# Nanobody substitutions against TIS1421-transposase protein A

The target was TIS1421-transposase protein A from the Burkholderia cepacia complex, possibly a single domain of it. The binder was a 120-residue nanobody. All structures and binding effects here were computed, not measured.

Target sequence: MYISDQVWSAITDYFDQAHARHRGRGRPRVSRRAVLSGIVSVLLEDMPWGDLPTRQFKVSGNTCWRQFREWVQTGTWSEIVDVLKAAWSQYGRIQWATLLTQAATKRIERMEARRPRQEK

Starting nanobody: EVQLVESGGGLVQPGGSLRLSCTTSTSIFSNSPLGWYRQAPGKQRELVASIFPRGQTTYADSMKGRFTISRDNARNTVFLEMNNLTTEDTAVYYCNANVFDDSYDVDDYWGQGTQVTVSS

Predicted starting complex, target first:
């Protein structure tokens, strides 16, 4: 949902160019499109990760949460957002990009504020 | 057979208030981002506000604080509450739906528009 074929094509071009496959160690056990669609739906709809309809999205909310966290930590999320913003703006969806940015920022801030002290 | 039915436009004095309504099908209302746009004479159509199926909202910067978008799920109706109106708010106001097809491609659907005139 929200990720059309044309938008997804822009995302795959990014992944192919940016080597988001982690230096020859690709492990896509779950469709990247399904995961991205789940993340975007959680953010734009302001739903709990656990409320993501697994039957509709074919991916769990926990899987989406873990991938979102990884992409944020590696800087990949901001690059994905730039691609989404460009693609959505081309189709008159600038309000989706505005809301996605606002929603992601709130979730990221909550993650940073609640991150346990890491040393053990 | 996508229909968006607007109402609530009219003539109002500066400083006045209006509430616009947009009614659509249960399927569109429940599954589609909805929004209000406006077009003043000689100007481009501009976003006023958007609301997502679970109630997340976004506003054009110039509208925030005076205009409120909301939804009534029982009546499949989206509202735009407009307060402290000025002559610069005179425009045709359009309801919009971003409707997904099975491949997640998005079609825009528009109401016929409702005229808002702010005049002494």
């Amino acid at each position: 949902m929200y990720i059309s074929d044309q938008v997804w094509s822009a995302i795959t071009d990014y992944f192919d160019q940016a080597h988001a496959r982690h230096r020859g160690r690709g492990r896509p056990r779950v469709s990247r499109r399904a995961v991205l669609s789940g993340i975007v739906s959680v953010l734009l709809e302001d739903m709990p990760w656990g409320d993501l309809p697994t039957r509709q999205f074919k991916v769990s909310g926990n899987t989406c949460w873990r991938q979102f966290r990884e992409w944020v930590q590696t800087g990949t999320w901001s690059e994905i957002v730039d691609v989404l913003k460009a693609a959505w703006s081309q189709y008159g969806r600038i309000q989706w990009a505005t809301l996605l940015t606002q929603a992601a920022t709130k979730r990221i801030e909550r993650m940073e504020a609640r991150r346990p002290r890491q040393e053990k | 057979e996508v229909q968006l039915v607007e109402s609530g436009g009219g003539l109002v004095q500066p400083g006045g208030s209006l509430r616009l309504s947009c009614t659509t099908s249960t399927s569109i209302f429940s599954n589609s981002p909805l929004g209000w746009y406006r077009q003043a004479p000689g100007k481009q159509r501009e976003l006023v506000a958007s609301i997502f199926p679970r109630g997340q909202t976004t506003y054009a910067d110039s509208m925030k604080g005076r205009f409120t978008i909301s939804r009534d799920n029982a009546r499949n109706t989206v509202f735009l509450e407009m307060n402290n109106l000025t002559t610069e708010d005179t425009a045709v106001y359009y309801c919009n739906a971003n409707v997904f097809d099975d491949s997640y491609d998005v079609d825009d659907y528009w109401g016929q528009g409702t005229q808002v005139t702010v005049s002494s």

The site comprised the target's N-terminus, a helix-and-loop stretch from L43 to D51, and a largely helical stretch from Y91 to Q102. Numbering runs sequentially along each chain, with no antibody scheme. A script chose substitutions in the binder, and each step was compared with the baseline, the best design up to that point.

## P33R + Y104M + V106S

P33R + Y104M + V106S sharply reduced predicted binding. Binder P33 (CDR1) and V106 (CDR3) had rested against target W96, and Y104 (CDR3) against target M1 and I3. Putting charged and polar side chains beside the tryptophan may have hurt, but no reliable pose emerged to show it.

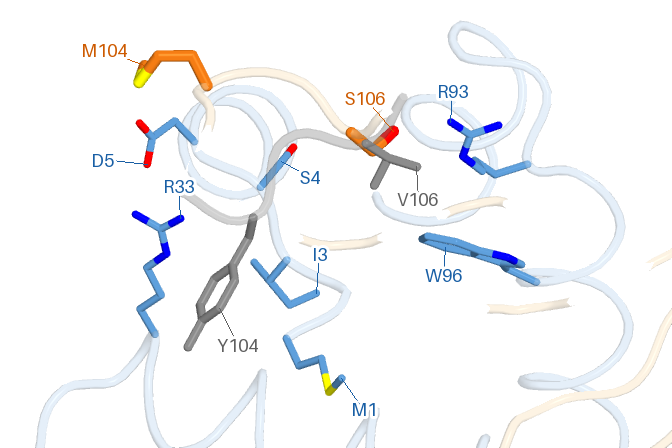
Y104M and V106S overlaid near target M1, I3, R93 and W96, with old side chains gray, new ones orange and target residues blue. Here and below, any dashes link polar atoms that lie close in one sampled model; the discussion ignores those that don't recur across predictions.

## F52Y + R54K + N98D

Modelled binding was greatly diminished by F52Y + R54K + N98D, and the binder could not be placed with confidence. In CDR2, F52 had lain against target Y2, L44, W96 and L99, and R54 had formed a salt bridge with target D51. N98 (CDR3) had hydrogen-bonded to target W96. Their separate effects were unresolved.

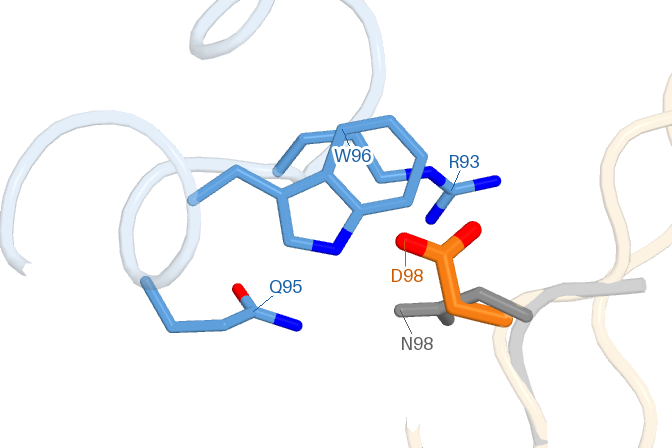
N98D overlaid near target R93, Q95 and W96.

## P33V + T58L + D105N

P33V + T58L + D105N made the binder superior to the baseline in predicted binding. V33 kept the contact with target W96, while the larger, nonpolar L58 (CDR2) reached target T98 as well as Q95. N105 (CDR3) had no lasting contact, though nearby D102 gained a backbone hydrogen bond to target D5. The extra packing plausibly helped, and all three substitutions entered the baseline.

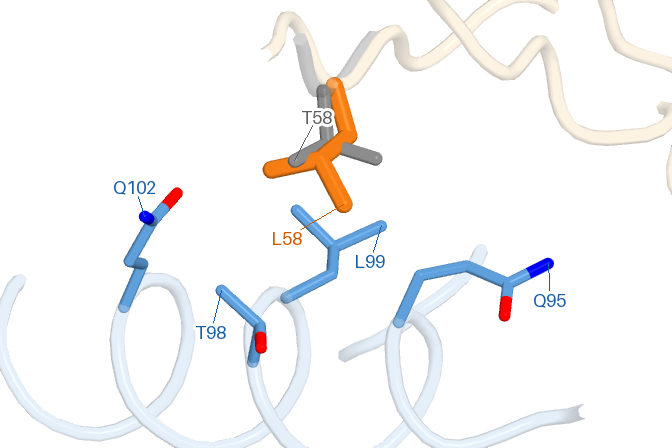
T58L near target Q95, T98, L99 and Q102.

## F100E

Computed binding fell steeply after F100E. The CDR3 phenylalanine had touched target M1, Y2 and W96. Glutamate reached only M1, hydrogen-bonding to its backbone, and the pose shifted. A charged group was apparently a poor replacement for a ring on this hydrophobic patch.

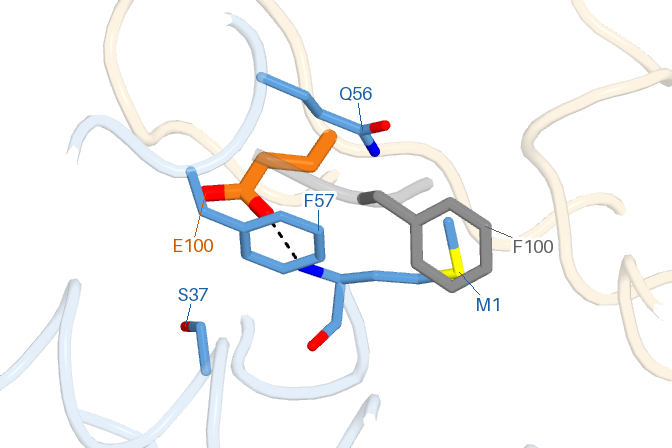
F100E overlaid near target M1, S37, Q56 and F57.

## V99A + D102M + N105S

The V99A + D102M + N105S variant was predicted to bind far more weakly. CDR3 lost the backbone hydrogen bonds from V99 to target R93 and from D102 to target D5, and the binder moved. Position 105 still had no stable contact. Since the lost bonds used the main chain, an altered loop shape was a possible cause.

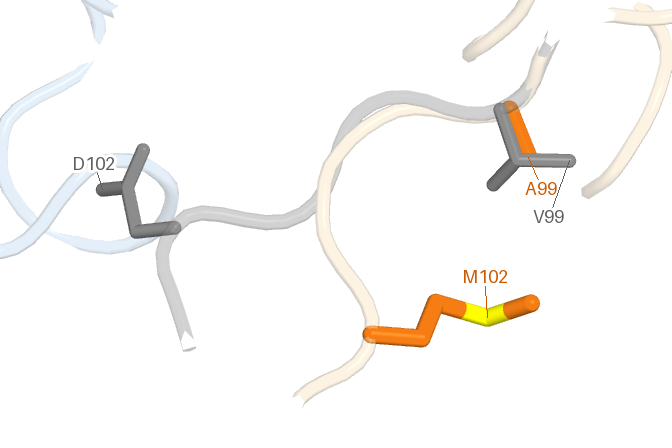
Overlay of D102M and V99A, with no target residue close enough to draw.

## V33P + F52Y + D102N

V33P + F52Y + D102N left predicted binding about as it was, and the baseline stayed. Y52 kept the phenylalanine's partners, suggesting room for a hydroxyl. P33 touched target Y2 instead of W96, which binder V106 picked up, and N102 lost the bond to target D5.

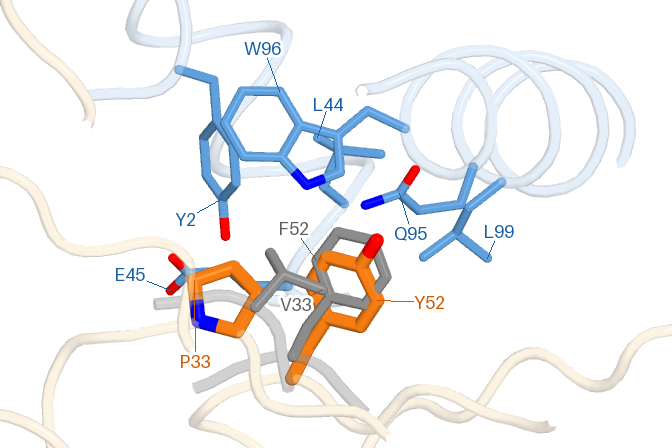
F52Y and V33P near target Y2, L44, W96 and L99.

## V33I + F52V + R54K

Binding was expected to be severely diminished by V33I + F52V + R54K, which gave no dependable pose. Valine may have been too small to span target Y2, L44, W96 and L99 as the ring had. The bulkier I33 by target W96, or the loss of arginine packing on target E45 and M47, could also have contributed.

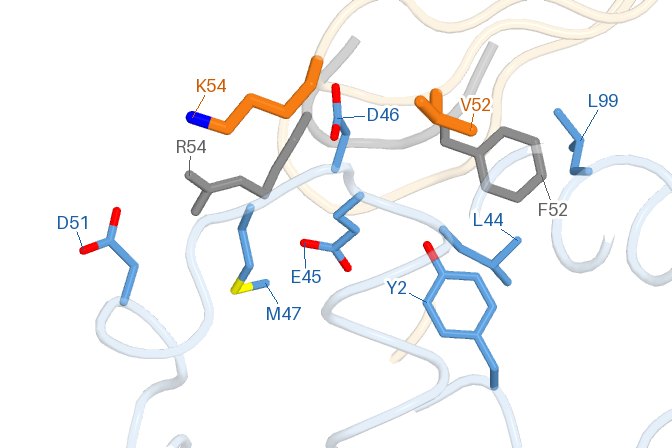
F52V and R54K near target Y2, L44, E45, M47 and L99.

## S50N + N105L + D108S

S50N + N105L + D108S made the binder far inferior in modelled binding. Serine could not keep the salt bridge from D108 (CDR3) to target R93, a likely cost. N50 (CDR2) grazed target W96 rather than Q95, L105 found no partner, and the pose shifted.

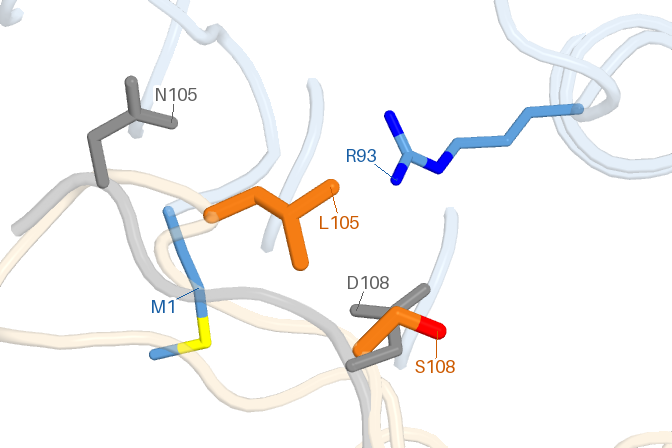
D108S and N105L overlaid near target M1 and R93.

## V33P + L58I + V99A

Predicted binding dropped a long way after V33P + L58I + V99A. In a changed pose, P33 moved to target M1 and Y2, and I58 traded target T98 for W96 and L99. A99 again lacked the backbone bond to target R93, hinting that valine supported the loop, although V99A was never tested alone.

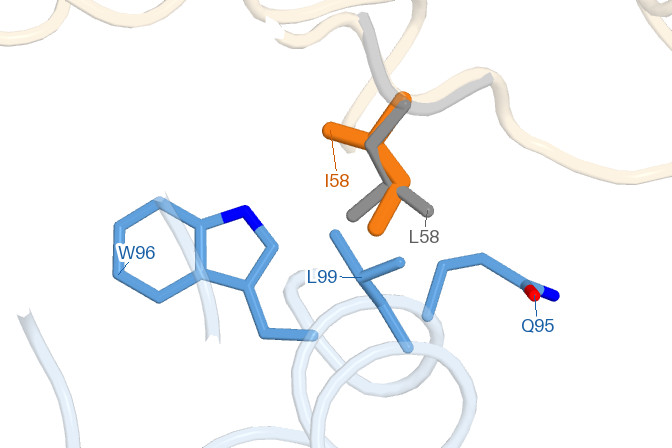
L58I overlaid near target Q95, W96 and L99.

## T57P

The T57P variant's computed binding was much weaker. T57 (CDR2) had only brushed target L99, but with proline the pose shifted and neighboring Q56 lost its hydrogen bonds to the backbone of target L43 and L44. Proline, which restricts the main chain and lacks an amide hydrogen, probably distorted CDR2.

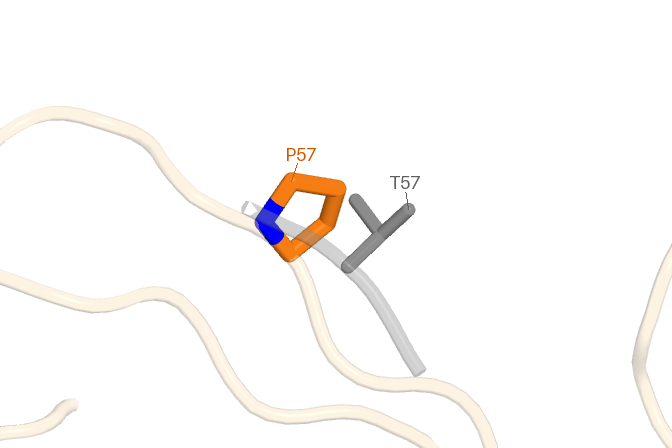
T57P, with no target residue close enough to draw.

## F52W

F52W boosted predicted binding and was carried forward. Tryptophan kept target Y2, L44, W96 and L99 and added Q95, although binder F100 lost touch with target W96. The larger ring presumably covered this mostly hydrophobic surface more fully.

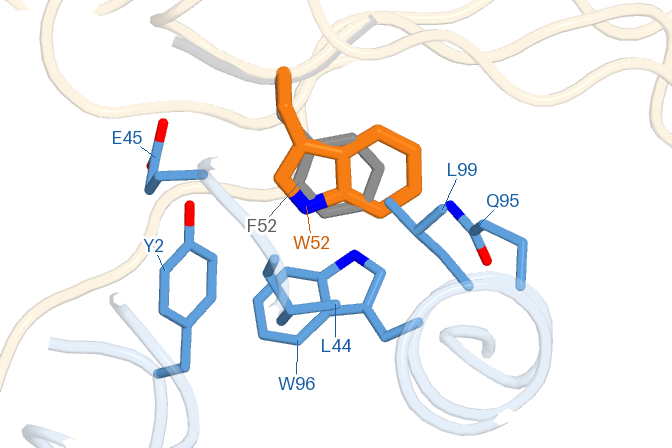
F52W near target Y2, L44, Q95, W96 and L99.

## W52F + Q56N + N98Q

Modelled binding was diminished by W52F + Q56N + N98Q. F52 gave up target Q95, and the shorter N56 bonded to the backbone of target L44 but no longer L43. Q98 lacked asparagine's hydrogen bonds to target Q95 and W96. Undoing the tryptophan likely explained at least part of the decline.

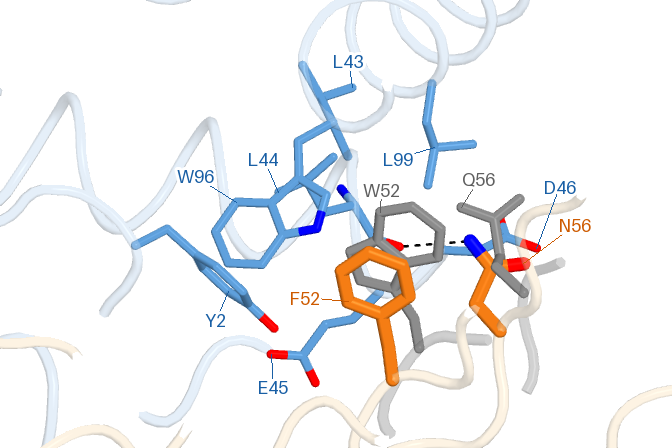
W52F and Q56N near target L43, L44, D46, W96 and L99.

## N98T + F100W + D108T

N98T + F100W + D108T left the binder far inferior in predicted binding. T98 lost the hydrogen bonds to target Q95 and W96, and T108 offered target R93 a hydrogen bond in place of a salt bridge. W100 kept target M1 and Y2, so the polar losses seemed the likelier cause.

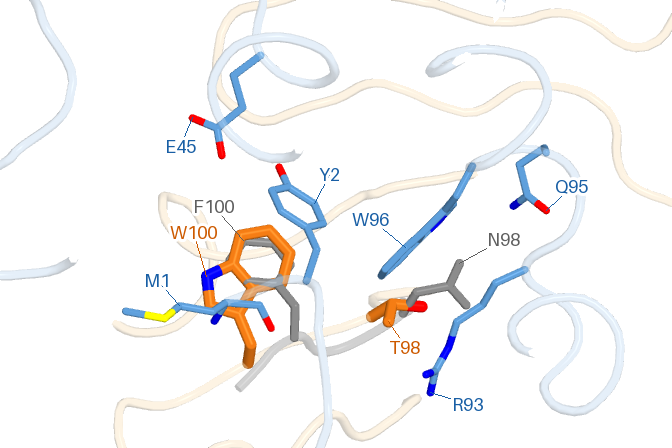
F100W and N98T near target M1, Y2, R93, Q95 and W96.

## F100D

Computed binding went sharply down after F100D. Aspartate touched target Y2 and hydrogen-bonded to its backbone, but lost M1. As with glutamate, a new polar bond apparently could not repay the loss of aromatic packing.

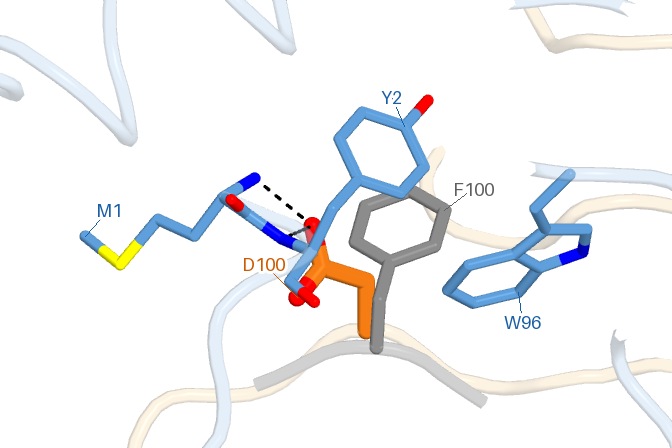
F100D near target M1, Y2 and W96.

## S50T + L58P + V99R

The S50T + L58P + V99R variant was predicted to bind much more weakly, and its placement was uncertain. In the baseline, S50 had hydrogen-bonded to target Q95, L58 had lain against target Q95 and T98, and V99 had bonded to target R93 through the backbone. Another CDR2 proline, or a positive charge near that arginine, may have been disruptive.

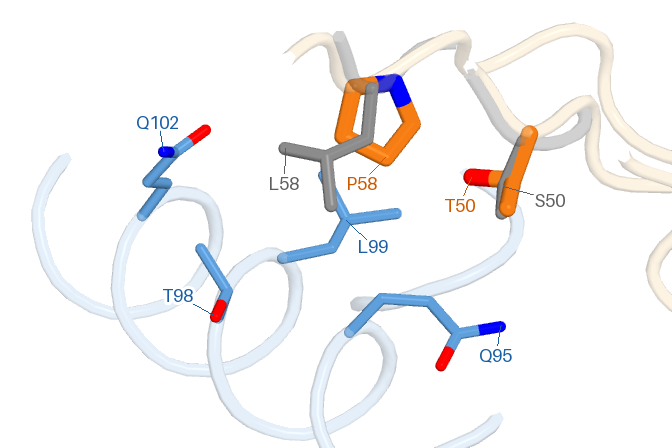
L58P and S50T overlaid near target Q95, T98 and L99.

## N98Q + N105S + D107N

N98Q + N105S + D107N raised predicted binding, and all three were kept. The longer Q98 retained the hydrogen bonds to target Q95 and W96 and added one to the backbone of target G92. S105 grazed target Q6, while N107 (CDR3) lost a backbone bond to target R93. Binder R54 gained a bond to the backbone of target E45. Glutamine's reach may have helped, but it had not made these bonds alongside F52 and N56, so its value probably depended on context.

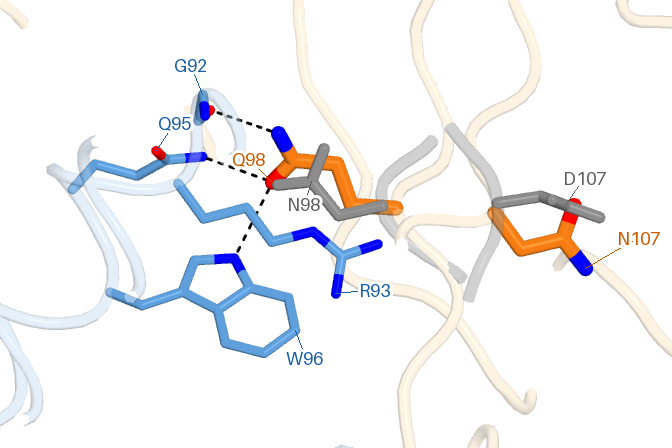
N98Q and D107N near target G92, R93, Q95 and W96.

## P33V + F52W + T58L + N98Q + D105S + D107N

The best design overall carried these substitutions relative to the start. It was predicted to bind far better, with a confidently modelled interface.

Final nanobody: EVQLVESGGGLVQPGGSLRLSCTTSTSIFSNSVLGWYRQAPGKQRELVASIWPRGQTLYADSMKGRFTISRDNARNTVFLEMNNLTTEDTAVYYCNAQVFDDSYSVNDYWGQGTQVTVSS

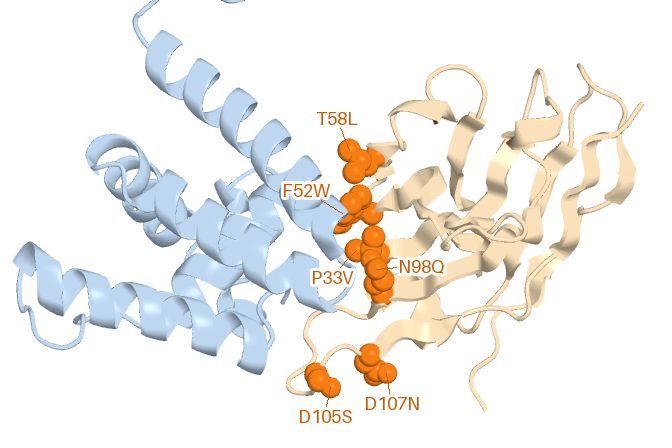
The whole final complex, with the target pale blue, the binder pale orange and side chains that differ from the start as orange spheres.

## What the target wants from a binder

The predictions favored aromatic side chains at two binder positions: tryptophan at 52, against target Y2, L44, Q95, W96 and L99, and phenylalanine at 100, against target M1 and Y2. Nonpolar V33 and L58 added packing, though their benefit was seen only in combination.

Polar contacts surrounded this core. The best design used Q56 to reach the backbone of target L43 and L44, and R54 against target E45 and M47. An amide at 98 bonded to target Q95 and W96, while S50 and framework Y37 also bonded to Q95. The V99 backbone and acidic D108 held target R93.

The clearest things to avoid were an acid at 100 and proline at 57. Replacing R54, V99 or D108 always accompanied large predicted losses, but each was changed only alongside other substitutions.